The target is ribosomal RNA large subunit methyltransferase H from Methylococcus capsulatus. The site considered here is formed by two helical stretches and nearby loops, and it presents a mixture of charged, polar and aliphatic side chains. The binder is a nanobody, numbered sequentially along its chain rather than by an antibody scheme. All structures and effects on binding are computed, and none has been measured.

Target sequence: MQLNLVCVGERMPSWVNEGYEEYARRLPRECALMLREIAPGKRTRNCDIQRILADEGQRMLAAVGGNAHIVTLDVGGKDWSTRELAEVLARWLREGRDIALLVGGPDGLSDACRQRAAESWSLSRMTFPHPLVRVIVAEQLYRAWTLLNNHPYHR

Starting nanobody: EVQLVESGGGLVQPGGSLRLSCAASGFTLSKYLMSWVRQAPGKGLEWIGRINSEDIIIYNPSLQSLVTISRDNSKNTLYLQMNSLRAEDTATYYCARSKPGKPMEYDYWGQGTTVTVSS

Backbone model:
Amino acid sequence: MQLNLVCVGERMPSWVNEGYEEYARRLPRECALMLREIAPGKRTRNCDIQRILADEGQRMLAAVGGNAHIVTLDVGGKDWSTRELAEVLARWLREGRDIALLVGGPDGLSDACRQRAAESWSLSRMTFPHPLVRVIVAEQLYRAWTLLNNHPYHR
Amino acid sequence: EVQLVESGGGLVQPGGSLRLSCAASGFTLSKYLMSWVRQAPGKGLEWIGRINSEDIIIYNPSLQSLVTISRDNSKNTLYLQMNSLRAEDTATYYCARSKPGKPMEYDYWGQGTTVTVSS
């Protein structure tokens, strides 16, 4: 099973890339985490945000396979605890389908992405800057995996 | 001394069911990541599933409809329930203790119990 983290946003600061890789490289082949960056749409004066979101969303959906299990990162999603996320990861591993985790840009995800979602995950009721979200997702997935496999990190 | 002893194997007809047991001694089974693994004659090892210290169970996706893992902490015993057995399920079945954080690396194995599925 592969975890595909599809994020709107490119050319991140080095601390973001290093933070992401710190945790992503710790995940084993059974749930390898792969990052796919989507170029953000150009936001100009008087731009149509809904058209930008739709374009970003279509490119995100094109980056994942047609049979992928889509999970959106959204403040309205389920606020899983560490144990609940571990149970979710266990379910994904049992099903064996590739997982696509979709993280939108500053204006969020398109309706098309939300409509395709099999599940929705909220990291917190708090708002995080978008570059930080990918780092948190990588760390939380690793923490869930360590809980599943009795690695002391999760404590 | 850590020991794992599997039992409950034997001859069973196709379509039958069997429950294997793994009695653990020298450690508290519920504090460890425990796995069931099988080896068919002339084949490599095939992982069946595992249970962690938080009672979360993960199965091999190809086997999950056929097997159920459980644990009785009062008896320090791990179980594998197998249903709808077929000739291809003929194998030696092992329980094994995984190294922490390394689910496919085992530090202790049982001797195995043999299951033969034959008409």

Each step compares one mutation with the parent, the best design up to that point. The first is Tyr59Ala, in the binder's CDR2, where the tyrosine only grazes target Arg94. This mutation is predicted to improve binding greatly, and the variant becomes the parent. Alanine also makes little contact with Arg94. Elsewhere, binder Ile56 gains packing against target Arg83, while binder Gln64 loses a hydrogen bond to the Arg94 backbone. These changes hardly explain so large an effect, although removing the ring may let CDR2 settle more comfortably.

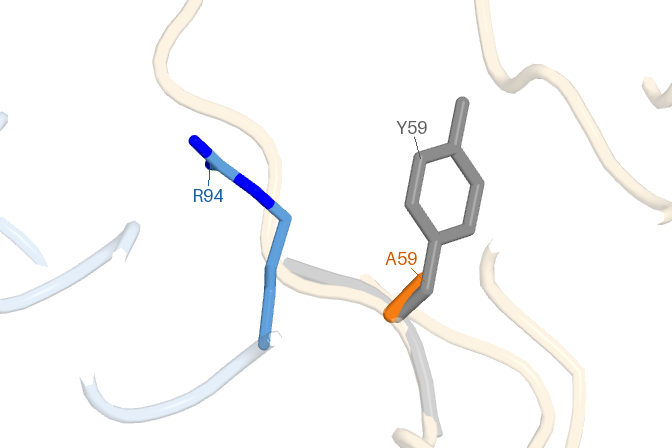
Tyr59Ala is shown with the old side chain in gray, the new one in orange and target Arg94 in blue. Each close-up shows one of several predicted models, with close polar atoms joined by dashes; only those that persist from model to model count as bonds in the text.

The second step is Asn52Leu, also in CDR2. The asparagine hydrogen-bonds to the backbone of target Leu147 and Leu148 and rests against Leu148. The calculation strongly disfavors leucine and yields no reliable bound structure. Leucine is close to asparagine in size but has no polar group, so loss of the hydrogen bonds is a likely cause.

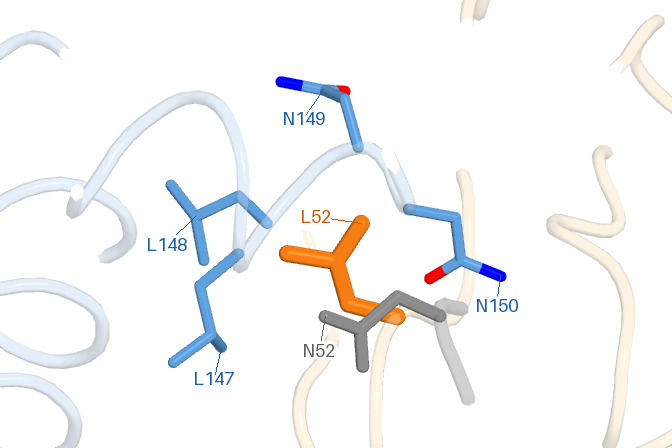
Asn52Leu is overlaid on the parent's pose beside target residues Leu147 to Asn150.

Asn52Ile replaces the same hydrogen-bonding amide with a side chain branched at its β-carbon. Binding is predicted to be severely impaired, and the nanobody cannot be placed with confidence. The isoleucine side chain would presumably leave the target backbone without a polar partner.

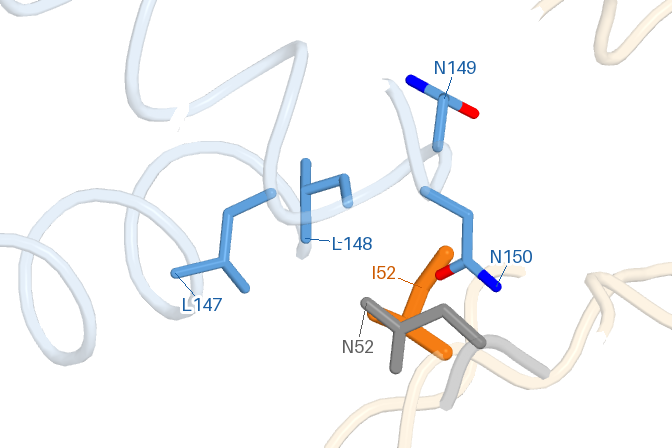
Asn52Ile is superimposed on the parent's pose, with target residues Leu147 to Asn150.

Next, Asn52Tyr puts a phenol ring where the amide meets target Leu147 and Leu148. The mutation is heavily disfavored, and its contacts remain uncertain. Tyrosine can donate a hydrogen bond, but its hydroxyl probably lies too far out to reproduce those of asparagine.

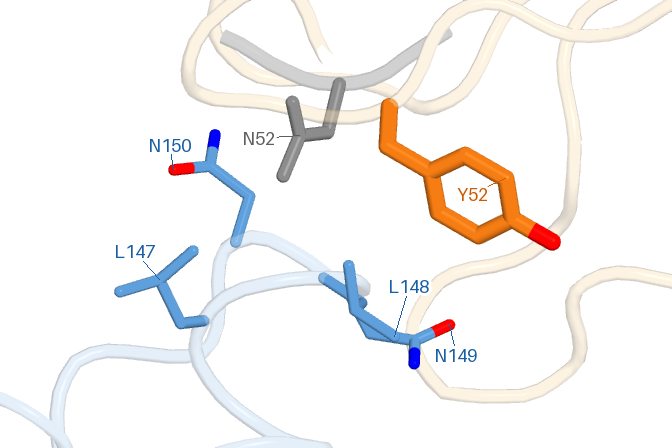
Asn52Tyr appears with target residues Leu147 to Asn150.

Asn52Gln keeps the amide that bonds to the target backbone and extends it by one methylene. This is predicted to impair binding greatly, with no dependable pose. The result suggests that having the amide is insufficient unless it is also held at a suitable distance and angle.

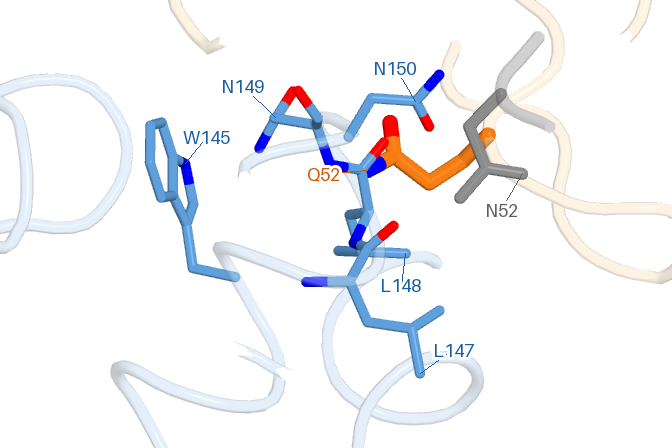
Asn52Gln is laid onto the parent's pose near target Trp145 and Leu147 to Asn150.

With Asn52Phe, the asparagine lying against target Leu148 gives way to a nonpolar ring. The calculation disfavors the change by a wide margin and does not settle on a complex. Any packing the ring might offer apparently cannot make up for the hydrogen bonds.

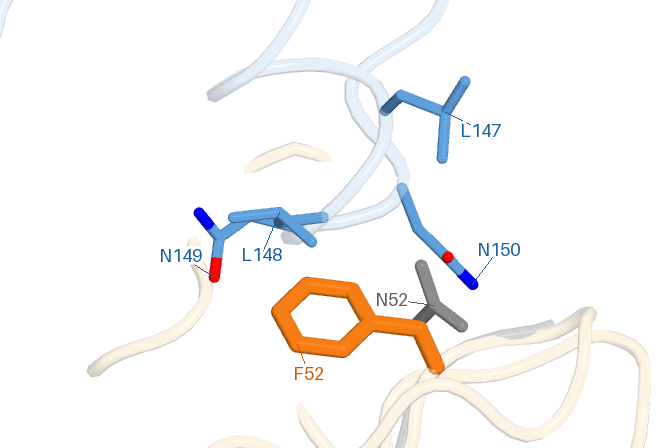
Asn52Phe is placed on the parent's pose alongside target residues Leu147 to Asn150.

The seventh step, Ile56Arg, alters a CDR2 residue that packs against target Arg83, Glu87 and Leu148. A large impairment of binding is predicted, and no trustworthy pose emerges. Although arginine could in principle pair with Glu87, it removes a compact hydrophobic surface and may bring positive charge too close to Arg83.

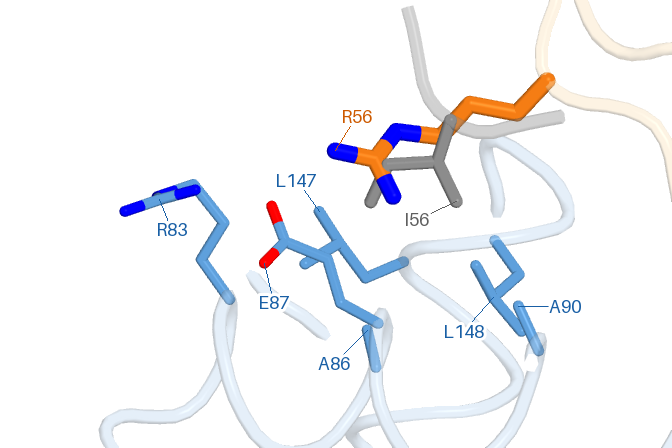
Ile56Arg is shown among target Arg83, Ala86, Glu87, Ala90, Leu147 and Leu148.

In CDR3, Gly101Val adds a side chain to a residue whose backbone hydrogen-bonds to the backbone of target Asn149. The calculation disfavors it. Valine packs against target His151, but the hydrogen bond is gone. Glycine allows backbone angles that valine does not, and the loop may need that freedom to reach Asn149.

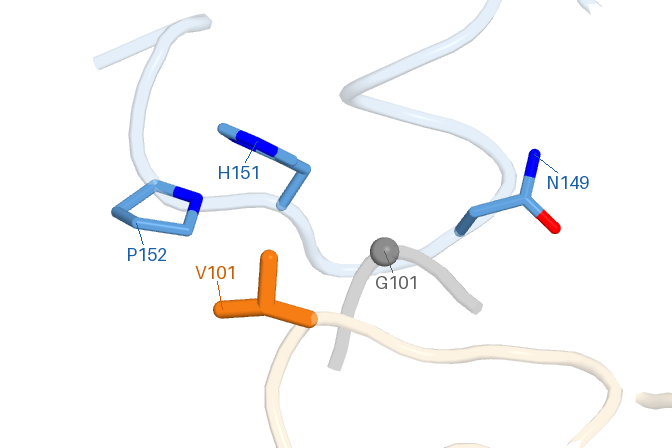
Gly101Val appears with target Asn149, His151 and Pro152.

Asn52Ser substitutes a small hydroxyl side chain for the amide bonded to target Leu147 and Leu148. Serine is predicted to impair binding severely, leaving the bound arrangement unresolved. It is polar and unlikely to crowd the site, but it is probably too short to make the same bonds.

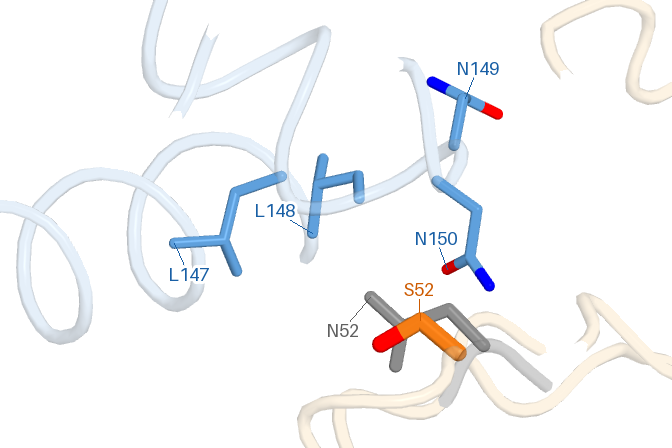
Asn52Ser is drawn beside target residues Leu147 to Asn150.

The tenth step is Pro100Leu, at a CDR3 proline that only brushes target Asn149 and Asn150. Leucine is disfavored by the calculation. It makes marginal contact with target Asn150 and Pro152, while binder Gly101 loses its bond to Asn149 and binder Ile56 loses its packing on target Arg83. Proline may therefore contribute indirectly, by shaping the loop that presents its neighbor.

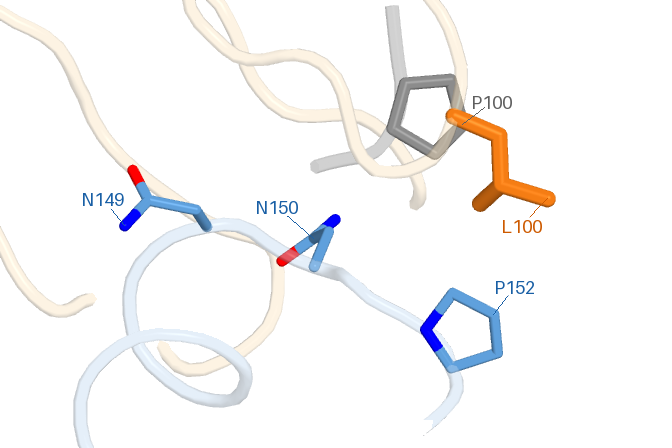
Pro100Leu is shown near target Asn149, Asn150 and Pro152.

Glu54Asp shortens an acidic residue of CDR2. The glutamate forms a salt bridge with target Arg83, hydrogen-bonds to it through its own backbone, and packs against target Leu147. Predicted binding is essentially unchanged, and the parent keeps glutamate. Aspartate preserves both interactions with Arg83 but gives up the Leu147 contact, which suggests that the pairing with arginine matters more than the packing.

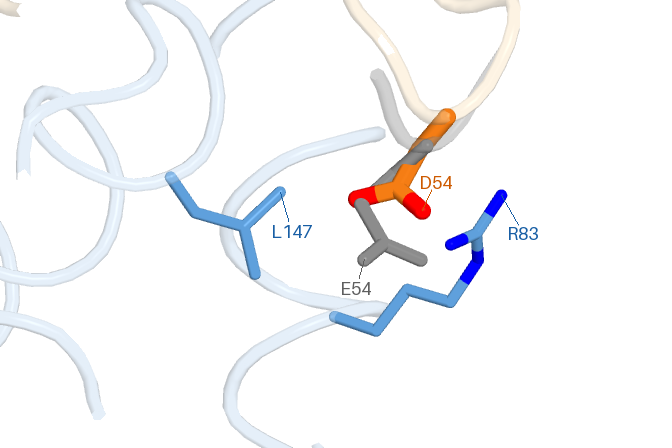
Glu54Asp appears with target Arg83 and Leu147.

Asn52Thr offers a hydroxyl and a methyl group in place of the amide that engages target Leu147 and Leu148. The calculation strongly disfavors threonine and cannot position the variant reliably. Like serine, it probably lacks the reach and hydrogen-bonding geometry of asparagine.

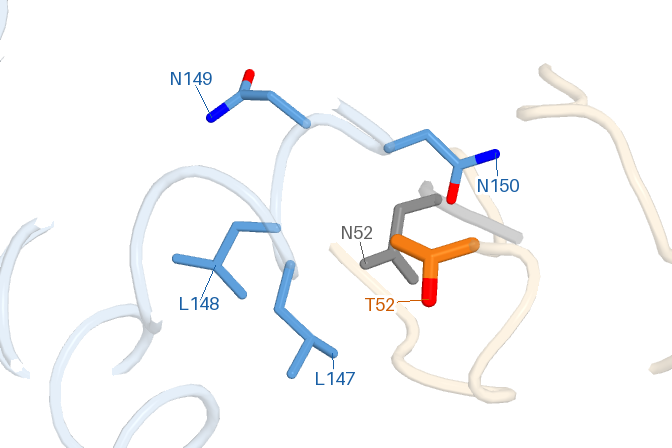
Asn52Thr is shown with target residues Leu147 to Asn150.

In CDR1, Leu33Gln changes a residue that lies against target Asn149 and Asn150. The mutation is predicted to impair binding greatly, and no new contacts can be assigned with confidence. Although both target neighbors are polar, leucine may supply a close fit that the more flexible, more strongly hydrated glutamine cannot.

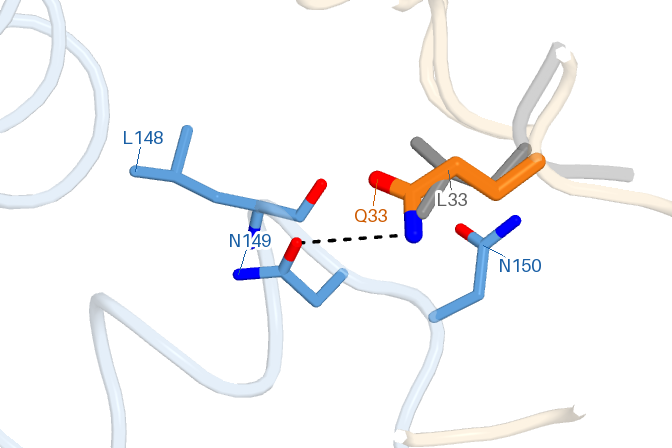
Leu33Gln is drawn with target Leu148, Asn149 and Asn150.

Asn52Arg introduces a long, charged side chain where asparagine bonds to the backbone of target Leu147 and Leu148. It is sharply disfavored, and the calculation gives no credible complex. Arginine is rich in hydrogen-bond donors, but they probably sit too far from the binder's main chain to take over this role.

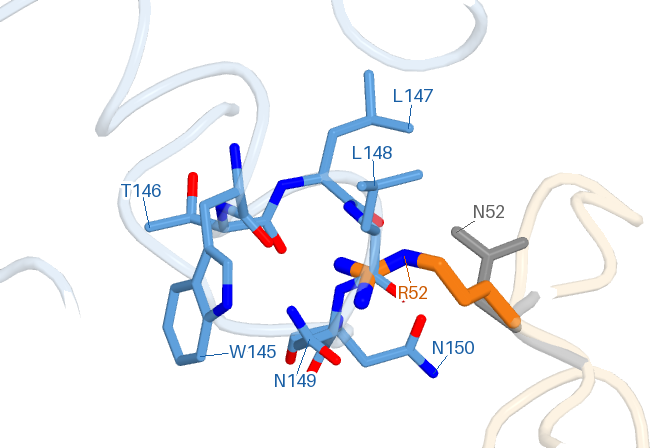
Asn52Arg is overlaid on the parent's pose with target residues Trp145 to Asn150.

Arg50Lys exchanges one basic residue for another in CDR2, where arginine forms a salt bridge with target Glu30 and a hydrogen bond to target Asn149. Lysine is predicted to impair binding. It keeps the hydrogen bond but loses the salt bridge, and packing also lapses between binder Ile56 and target Arg83 and between binder Pro61 and target Arg94. The broad guanidinium group seems able to span partners that a single amino group cannot.

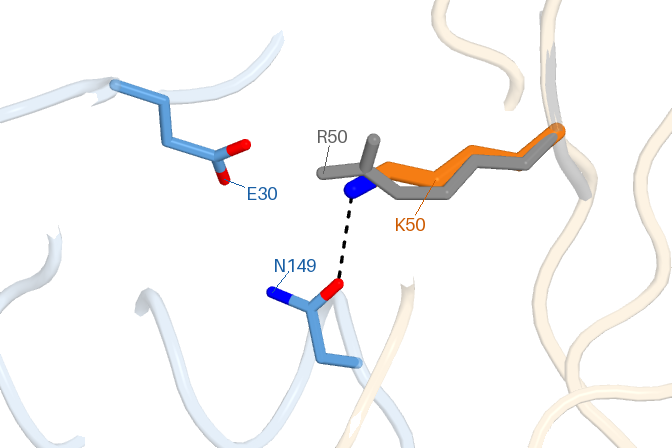
Arg50Lys appears with target Glu30 and Asn149.

Ile58Val trims one carbon from a CDR2 side chain that contacts target Ala90, Leu93 and Leu148. The calculation favors this mutation, and it is carried forward. Valine still touches Ala90 and Leu93 but no longer packs against Leu148, while binder Ala59 now rests on target Arg94. The smaller side chain may let this stretch of the binder approach the helix more closely.

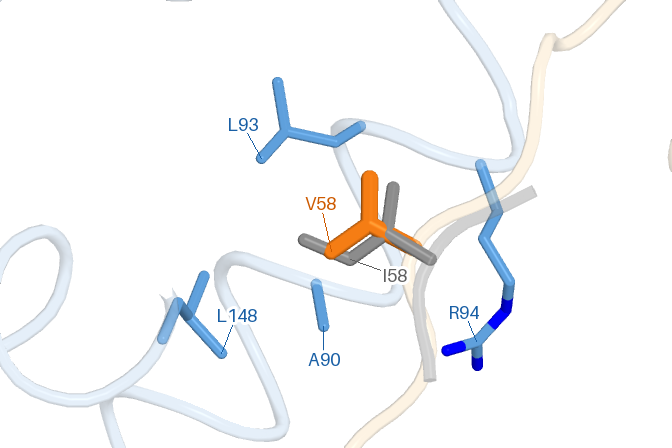
Ile58Val is shown with target Ala90, Leu93, Arg94 and Leu148.

The best design of the series combines Tyr59Ala and Ile58Val. It is predicted to bind far better than the starting nanobody, and its interface is modelled with confidence.

Final sequence: EVQLVESGGGLVQPGGSLRLSCAASGFTLSKYLMSWVRQAPGKGLEWIGRINSEDIIVANPSLQSLVTISRDNSKNTLYLQMNSLRAEDTATYYCARSKPGKPMEYDYWGQGTTVTVSS

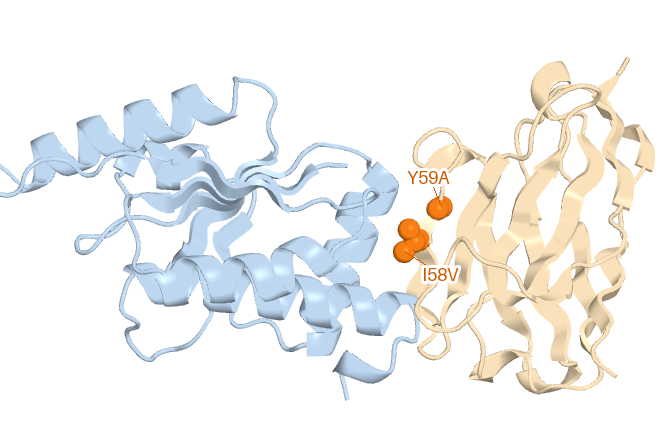
The whole final complex has the target in pale blue and the binder in pale orange, with the side chains from Ile58Val and Tyr59Ala as orange spheres.

For this target, the predictions favor a binder that works mainly through CDR2 and makes precisely placed polar contacts with the target segment from Leu147 to Asn150. Binder position 52 calls for asparagine, since every replacement tried, whether smaller, longer, aliphatic or aromatic, is strongly disfavored. Binder Ser53, which is not varied here, adds hydrogen bonds to target Asn150. Arginine is preferred to lysine at position 50, where it links target Glu30 and Asn149, whereas either acidic residue at position 54 can pair with target Arg83.

Around these polar contacts, the calculation favors hydrophobic Leu33 and Ile56 on the binder, and the modest side chains of Val58 and Ala59 against the target helix bearing Ala90, Leu93 and Arg94. In CDR3 it favors keeping Pro100 and Gly101, probably to maintain the backbone bond to target Asn149. The choices to avoid are glutamine at 33, arginine at 56, a bulky tyrosine at 59, and mutations that sacrifice the hydrogen bonds from Asn52 and Gly101 to the target backbone.